An arginine on one strand of the target, Matrixin, meets both a loop and the C-terminal tail of a 63-residue minibinder. All structures and binding outcomes described here are computed predictions, not measurements.

The target sequence: MIRRSVLRGVAIGAVGLLAVGATQQSASATYYDGGLSTLSFSVRPVSINDVWIGYLDTARGYWNATSAGTHITRSSTSKNSYTAGRWNYSWGGRYTPTGSGSSRTFRVEVNVQYLEARAGSSLKTWILSTSTHELGHALKLADNPSTTKASLMKYDRDPAKIYKPQSYDISEVVKYS

The starting binder: MKLTKEELEKYGLVEEDFPGLSGKRTYQFKKEATPEQIKAFNEKLAKYKKENPDDETILTQVI

The two are predicted to dock like this:
């Protein structure tokens, strides 16, 4: 009696790939109409010292290092402004657009009073998180997207941990560009 | 764009009197505004701006 065992390769079944990116693209929830018509623009530091100019440079560098294709520069003649101050408001950063289309400009205000009251030993990263977040509005990103992914634009982000653009933010900038 | 009191509550907005923008309507989301409220209003404003390209309504973004 001769018994022979035959090794059979496992049939490779077709695996249905779910297009995870498609569900994120359908959630157009992050679009903000107050952004600029270009990913290449300059910003003027206003009434801030060299330390704060460094924060602006770091924040724009975080965006420029991404695959989003941004070119955010610093210029003393730019109509777009970045400033910091101490105001008794309930916000740490504010983005204000003026004008429309290719004539649109913006102002970013970082509220040091607000950030100092909350950041503890993490103040520098909170400033960078806030500054990078506000530049996201110039790139057409709205506040507080409903995504479950990490996002620089969420209200409930931890500014000590999330202070650079996340993959969700980058893909949304590309989508609206 | 002029919003009613009901619309401000619906979208989680306040009207802000912002120095240097006199005569321009300026709105801001409350800190309690939900992602759904923010999405809905951003879409409404984008559509309104397409239909009213000379309108100078400002929506500030705060964090």
């Amino acid at each position: 009696m001769i018994r022979r065992s035959v090794l059979r390769g496992v049939a490779i079944g077709a695996v249905g790939l779910l297009a995870v990116g498609a569900t994120q693209q359908s959630a157009s929830a992050t679009y903000y109409d107050g952004g600029l018509s270009t990913l290449s623009f300059s910003v003027r530091p206003v009434s801030i010292n060299d330390v704060w100019i460094g924060y602006l440079d770091t924040a724009r560098g975080y965006w420029n290092a991404t695959s989003a294709g941004t070119h955010i520069t610093r210029s003393s003649t730019s109509k777009n402004s970045y400033t910091a101050g101490r105001w008794n408001y309930s916000w740490g950063g504010r983005y204000t657009p003026t004008g429309s289309g290719s004539s649109r400009t913006f102002r970013v205000e970082v509220n040091v009073q607000y950030l100092e009251a909350r950041a503890g030993s993490s103040l520098k990263t909170w400033i960078l998180s806030t500054s990078t977040h506000e530049l996201g509005h110039a790139l057409k990103l709205a506040d507080n997207p409903s995504t479950t992914k990490a996002s620089l634009m969420k209200y409930d982000r931890d500014p000590a941990k999330i202070y650079k653009p996340q993959s969700y933010d980058i893909s949304e900038v590309v989508k609206y560009s | 764009m002029k919003l009613t009191k009901e619309e401000l509550e619906k979208y989680g907005l306040v009207e802000e009197d912002f120095p240097g923008l006199s005569g321009k309507r300026t709105y801001q989301f409350k800190k309690e505004a939900t992602p759904e409220q923010i999405k809905a209003f951003n879409e409404k404003l984008a559509k309104y701006k397409k239909e009213n390209p000379d309108d100078e309504t400002i929506l500030t973004q705060v964090i």

That arginine is target R94. It forms a salt bridge with binder E16 and lies against binder F18, T60 and V62. The binder's last strand, Q61 to I63, pairs with the backbone of target G92, G93 and Y95, while its second helix rests on target residues including Y32 and D143. Each variant is made from and compared with the current lead, initially this design.

What is the expected effect of T60M on binding? It is expected to diminish binding. Binder T60 sits just before the last strand, against target R94 and T96. With methionine, the binder has no reliable placement, which suggests that a long side chain fits poorly where the short threonine sat.

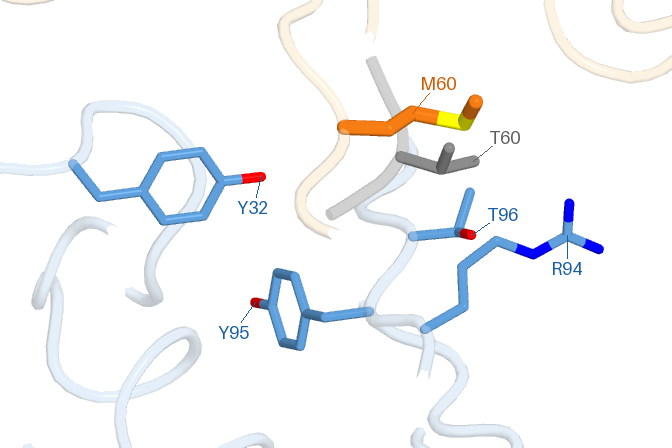
T60M, with the old side chain gray, the new one orange, and target Y32, R94, Y95 and T96 blue. Each close-up shows one of several predicted models, with close polar atoms joined by dashes; the text goes by what most predictions agree on, which may be fewer bonds.

Is the binder with V62T predicted to be weaker or stronger? Neither, so the lead stays. Threonine resembles valine in shape and keeps this strand position against target W91 and R94. Elsewhere, binder A46 loses contact with target D33 at no evident cost.

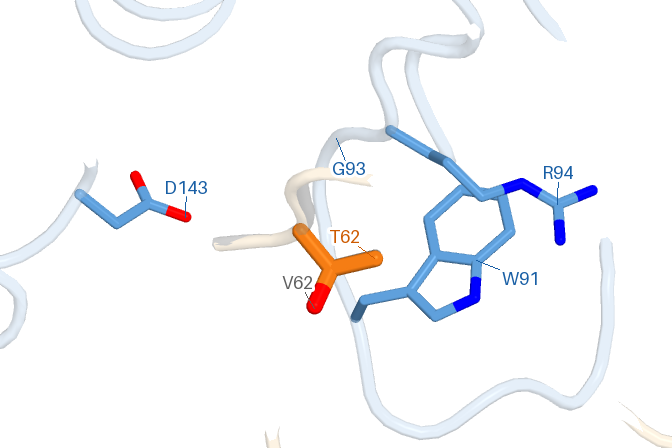
V62T beside target W91, G93, R94 and D143.

How does F18Y+I58V+T60S look for binding? Poor: predicted binding deteriorates. In the lead's loops, F18 touches target R94 and R107, I58 touches target P97, and T60 touches target R94 and T96. The variant adds a hydroxyl to the ring and trims the other two side chains. Lost packing may matter, but no dependable complex emerges and no substitution can be singled out.

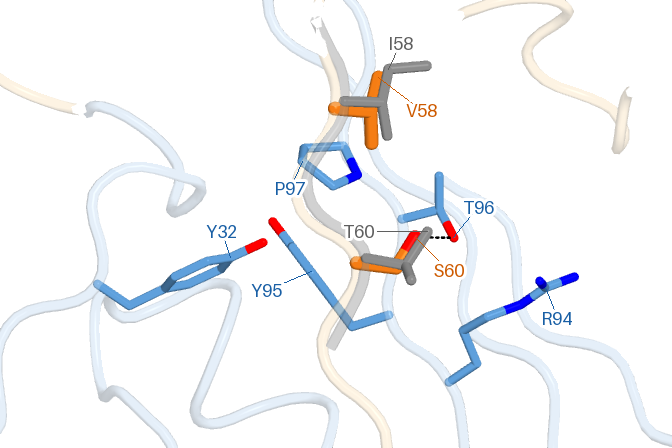
T60S and I58V near target R94, T96 and P97.

What impact does F18D+L59G+Q61Y have on binding strength? Predicted strength decreases. Binder L59 normally leans on target Y32, while Q61 fits against target Y32, H137 and D143. The variant removes the leucine side chain, puts a bulky ring at 61 and makes 18 acidic. Any of these could explain why its position on the target becomes uncertain.

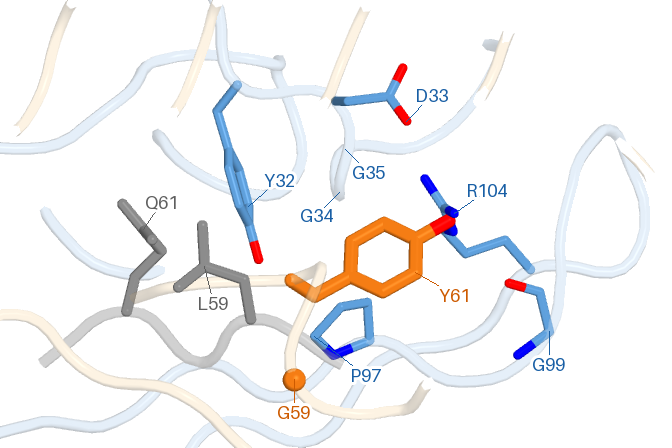
Q61Y and L59G laid onto the earlier design's pose, with target Y32, D33, P97 and R104.

If we swap in L21G, does the binder hold the target any differently? Yes, its modelled hold weakens, and its placement is unclear. Binder L21 only grazes target T96 and T98, so direct contacts explain little. Glycine may loosen the loop it sits in.

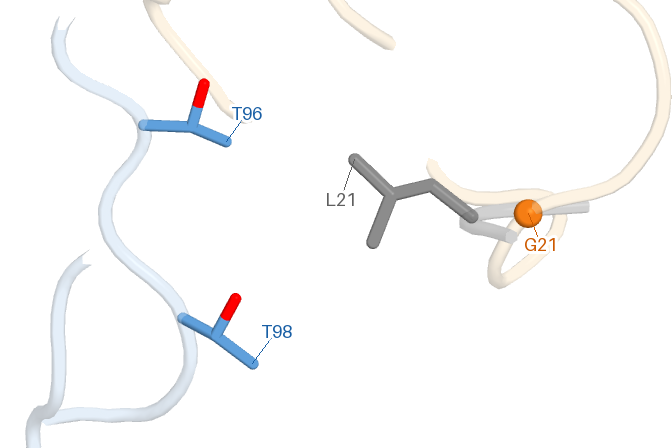
L21G laid onto the earlier design's pose, near target T96 and T98.

What should we expect from F18I? Binding is expected to improve greatly, and this variant becomes the current lead. The loop phenylalanine lay against target R94 and R107, whereas isoleucine keeps only R94. The contacts alone do not explain the gain, though a compact, branched hydrophobic group may suit the arginine's hydrocarbon stem better than a ring does.

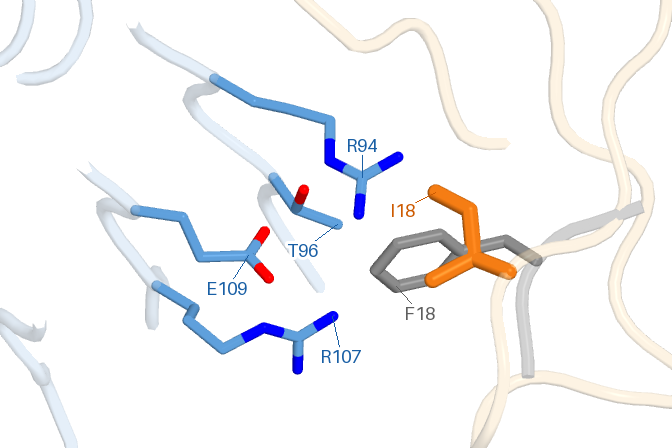
F18I with target R94, T96, R107 and E109.

Weaker or stronger: this new lead with V62T? Neither, as predicted binding is about the same, and valine stays. Threonine preserves the contacts with target W91 and R94. A backbone hydrogen bond to target D143 appears but brings no clear benefit.

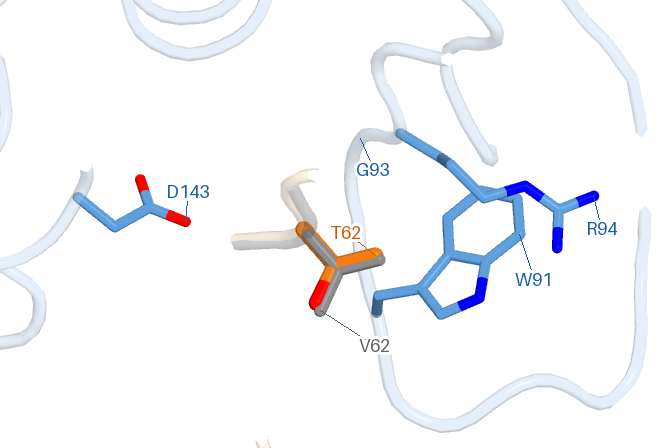
V62T among target W91, G93, R94 and D143.

How does binding look with I18V+I38L+K39I? Very poor: it is predicted to deteriorate sharply. The shorter valine at 18 hardly reaches target R94. On the binder's second helix, leucine at 38 keeps target D143 but loses Y155, and isoleucine at 39 only brushes target A29, where lysine rested. Packing thins at each site, so the cost may be shared.

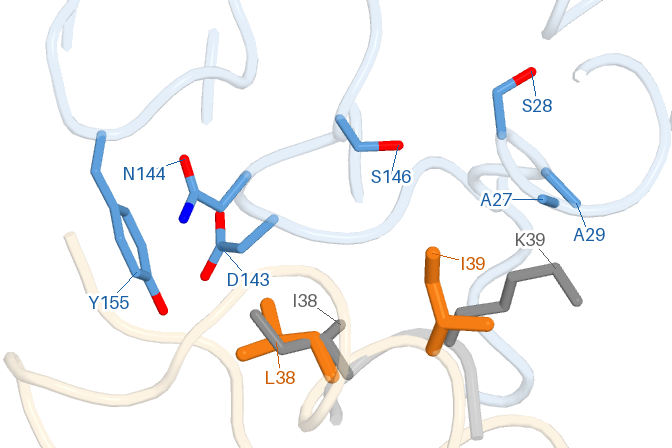
I38L and K39I near target A27, A29, D143 and Y155.

What does N42Q do to binding strength? Computed strength decreases. Binder N42, in the second helix, lies against target Y32. The longer glutamine keeps that contact and adds hydrogen bonds to the backbone of target Y31 and D33. These contacts do not account for the decline, a reminder that extra hydrogen bonds need not improve a design.

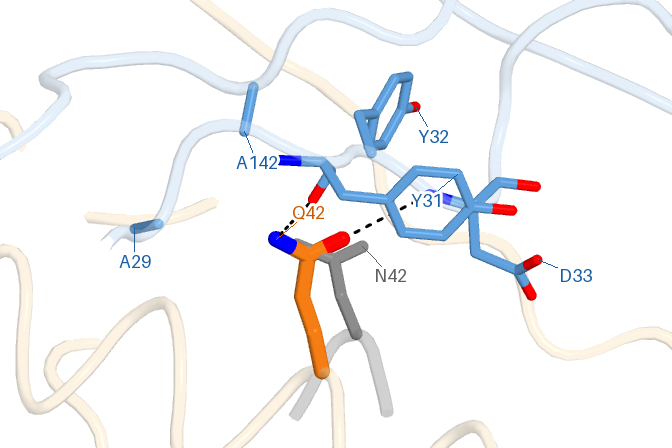
N42Q beside target Y31, Y32 and D33.

Does I18W+N42F+T60V change the binder's hold? Yes, the predicted hold is far weaker, with no trustworthy bound arrangement. Large rings replace the side chains that met target R94 and Y32, and binder 60 loses its hydroxyl beside target R94 and T96. Crowding is plausible, but the effects cannot be separated.

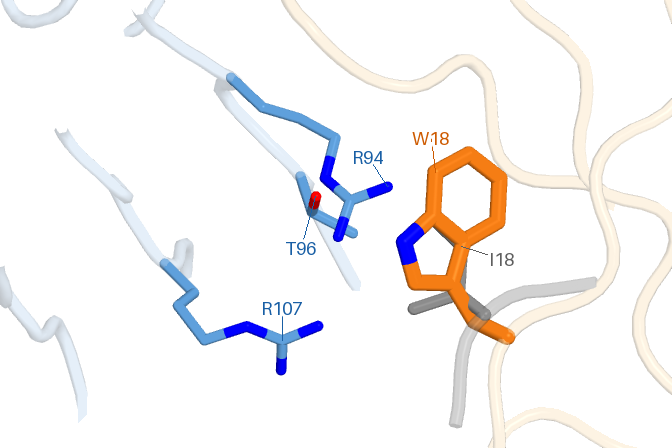
I18W laid onto the earlier design's pose, with target R94, T96 and R107.

What effect is K39E+T60K+V62Q expected to have? It is expected to diminish binding greatly. The charge reverses at binder 39, next to target A29, and long polar side chains replace the compact T60 and V62. Lysine at 60 might be repelled by target R94, but the variant cannot be placed reliably enough to tell.

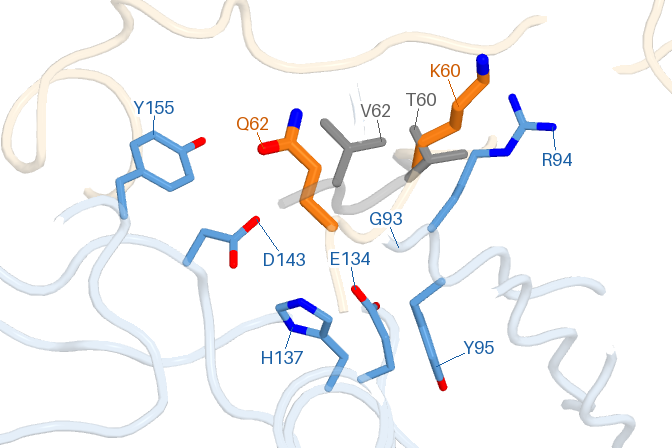
V62Q and T60K laid onto the earlier design's pose, near target R94, Y95, H137 and D143.

Is the binder weaker or stronger with E36N+A46K+V62W? Much weaker, by prediction, and it finds no convincing position. In the lead, helix residue E36 has no stable target partner, A46 touches target D33, and V62 meets target W91 and R94. Lysine might seem a good match for the aspartate, but the added bulk at 46 or 62 may be too much.

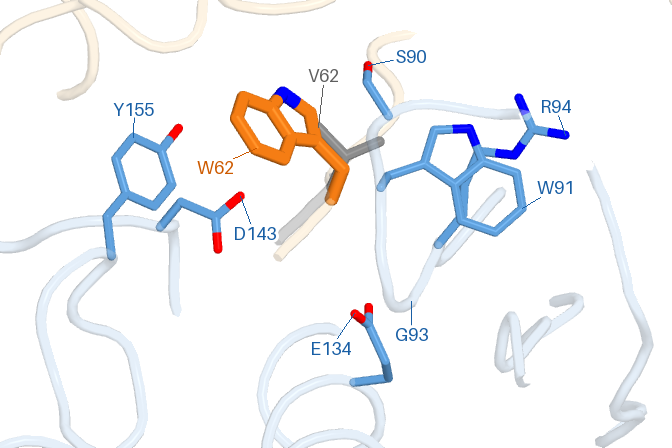
V62W with target S90, W91, R94 and D143.

How does A33R look for binding? Very poor: modelled binding falls steeply. In the current lead, this loop alanine only skims target N144 and Y155. With arginine the complex is uncertain, perhaps because the spot cannot accommodate a long, charged side chain.

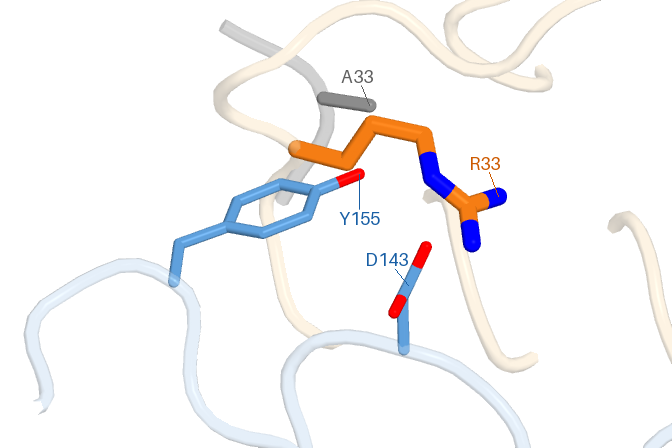
A33R laid onto the earlier design's pose, beside target D143 and Y155.

What is the impact of L59I on binding strength? Predicted strength drops greatly. Isoleucine keeps this loop residue's backbone hydrogen bond to target Y32 but loses leucine's packing against it, and binder I18 comes away from target R94. Contacts gained by binder N42, V62 and I63 do not compensate. Branching closer to the backbone probably gives the wrong shape for the tyrosine.

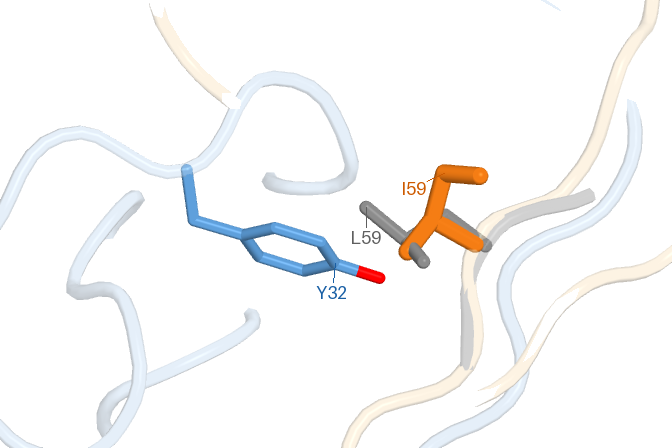
L59I next to target Y32.

With Q28R+T34E+E36L, does the binder hold on any differently? Yes, it is predicted to hold far less well. Binder Q28, on the second strand, lightly touched target W91 and R94, and loop residue T34 grazed target N144. None of the new side chains keeps a lasting target contact, and binder P35 loses target N144. Such small losses hardly explain so large a decline.

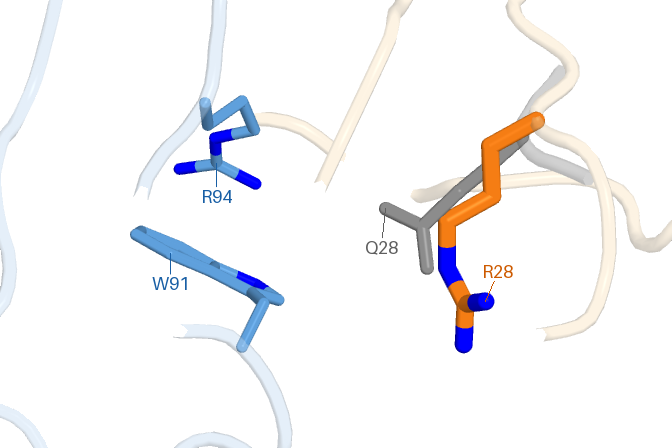
Q28R with target W91 and R94.

What is K30L+E36Y+A46F expected to do to binding? It is expected to diminish it greatly. Binder loop position 30 loses its faint touch on target Y155, 36 still has no steady partner, and phenylalanine at 46 meets target Y31 instead of D33. Binder E16 also loses its salt bridge to target R94, and P35 its contact with target N144, suggesting a wider shift in the interface.

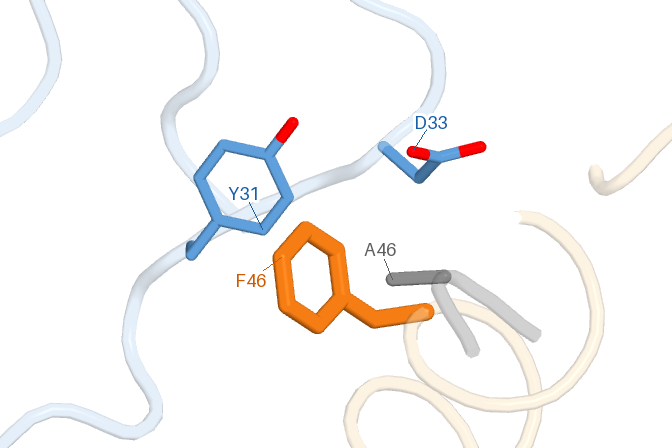
A46F near target Y31 and D33.

Weaker or stronger: the binder with E36D+V62T+I63Q? Stronger, by prediction, and it becomes the current lead. At the binder's C-terminus, glutamine retains isoleucine's backbone pairing with target G92 and G93 and its packing against H133 and Y155. It gives up packing on G93 but adds hydrogen bonds to target E134 and R157, as suits an amide that can both donate and accept.

Binder T62 still meets target W91 and R94 and gains a backbone hydrogen bond to D143, while binder D36 has no regular partner and P35 slips off target P145. Since V62T alone changed little, I63Q is a plausible source of the gain, but no variant isolates it.

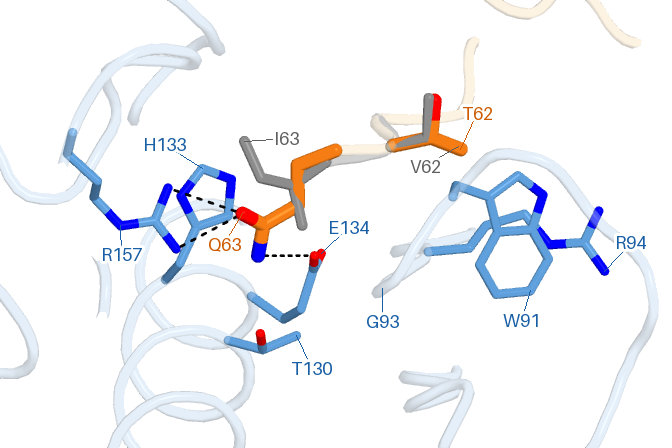
I63Q and V62T with target W91, R94, H133, E134 and R157.

The best design overall carries F18I+E36D+V62T+I63Q. It has a confidently modelled interface and is predicted to bind far better than the start.

Its sequence: MKLTKEELEKYGLVEEDIPGLSGKRTYQFKKEATPDQIKAFNEKLAKYKKENPDDETILTQTQ

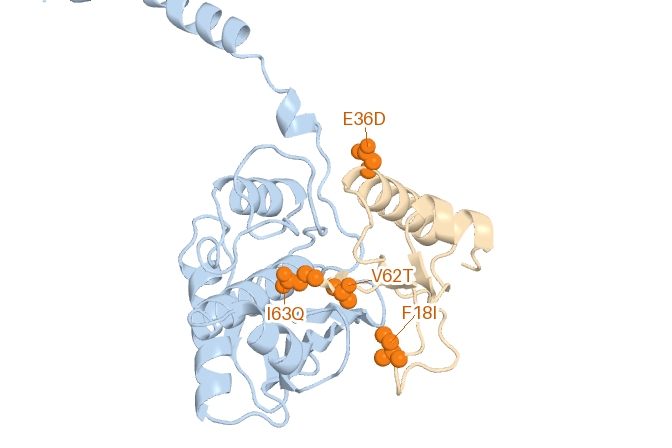
The whole final complex, with the target pale blue, the binder pale orange and side chains that differ from the start as orange spheres.

For this target, the predictions favor a binder whose last strand pairs with target G92, G93 and Y95, with Q61 against target Y32, H137 and D143. Around target R94, they favor isoleucine over phenylalanine at binder 18, threonine at 60, and either valine or threonine at 62, with the E16 salt bridge in place. Against target Y32, they prefer leucine at binder 59 and asparagine at 42, where even close relatives fare worse. Glutamine at binder 63 appears to suit target E134 and R157, though that evidence comes from a combined variant.

The predictions argue against methionine at binder 60, glycine at 21 and arginine at 33. Less directly, they discourage bulky side chains at 18, 46 and 62, and changes that thin the packing of binder I38 and K39. Overall, they favor compact, closely fitting side chains around target R94 and Y32, with a polar group at the tip of the binder's paired strand.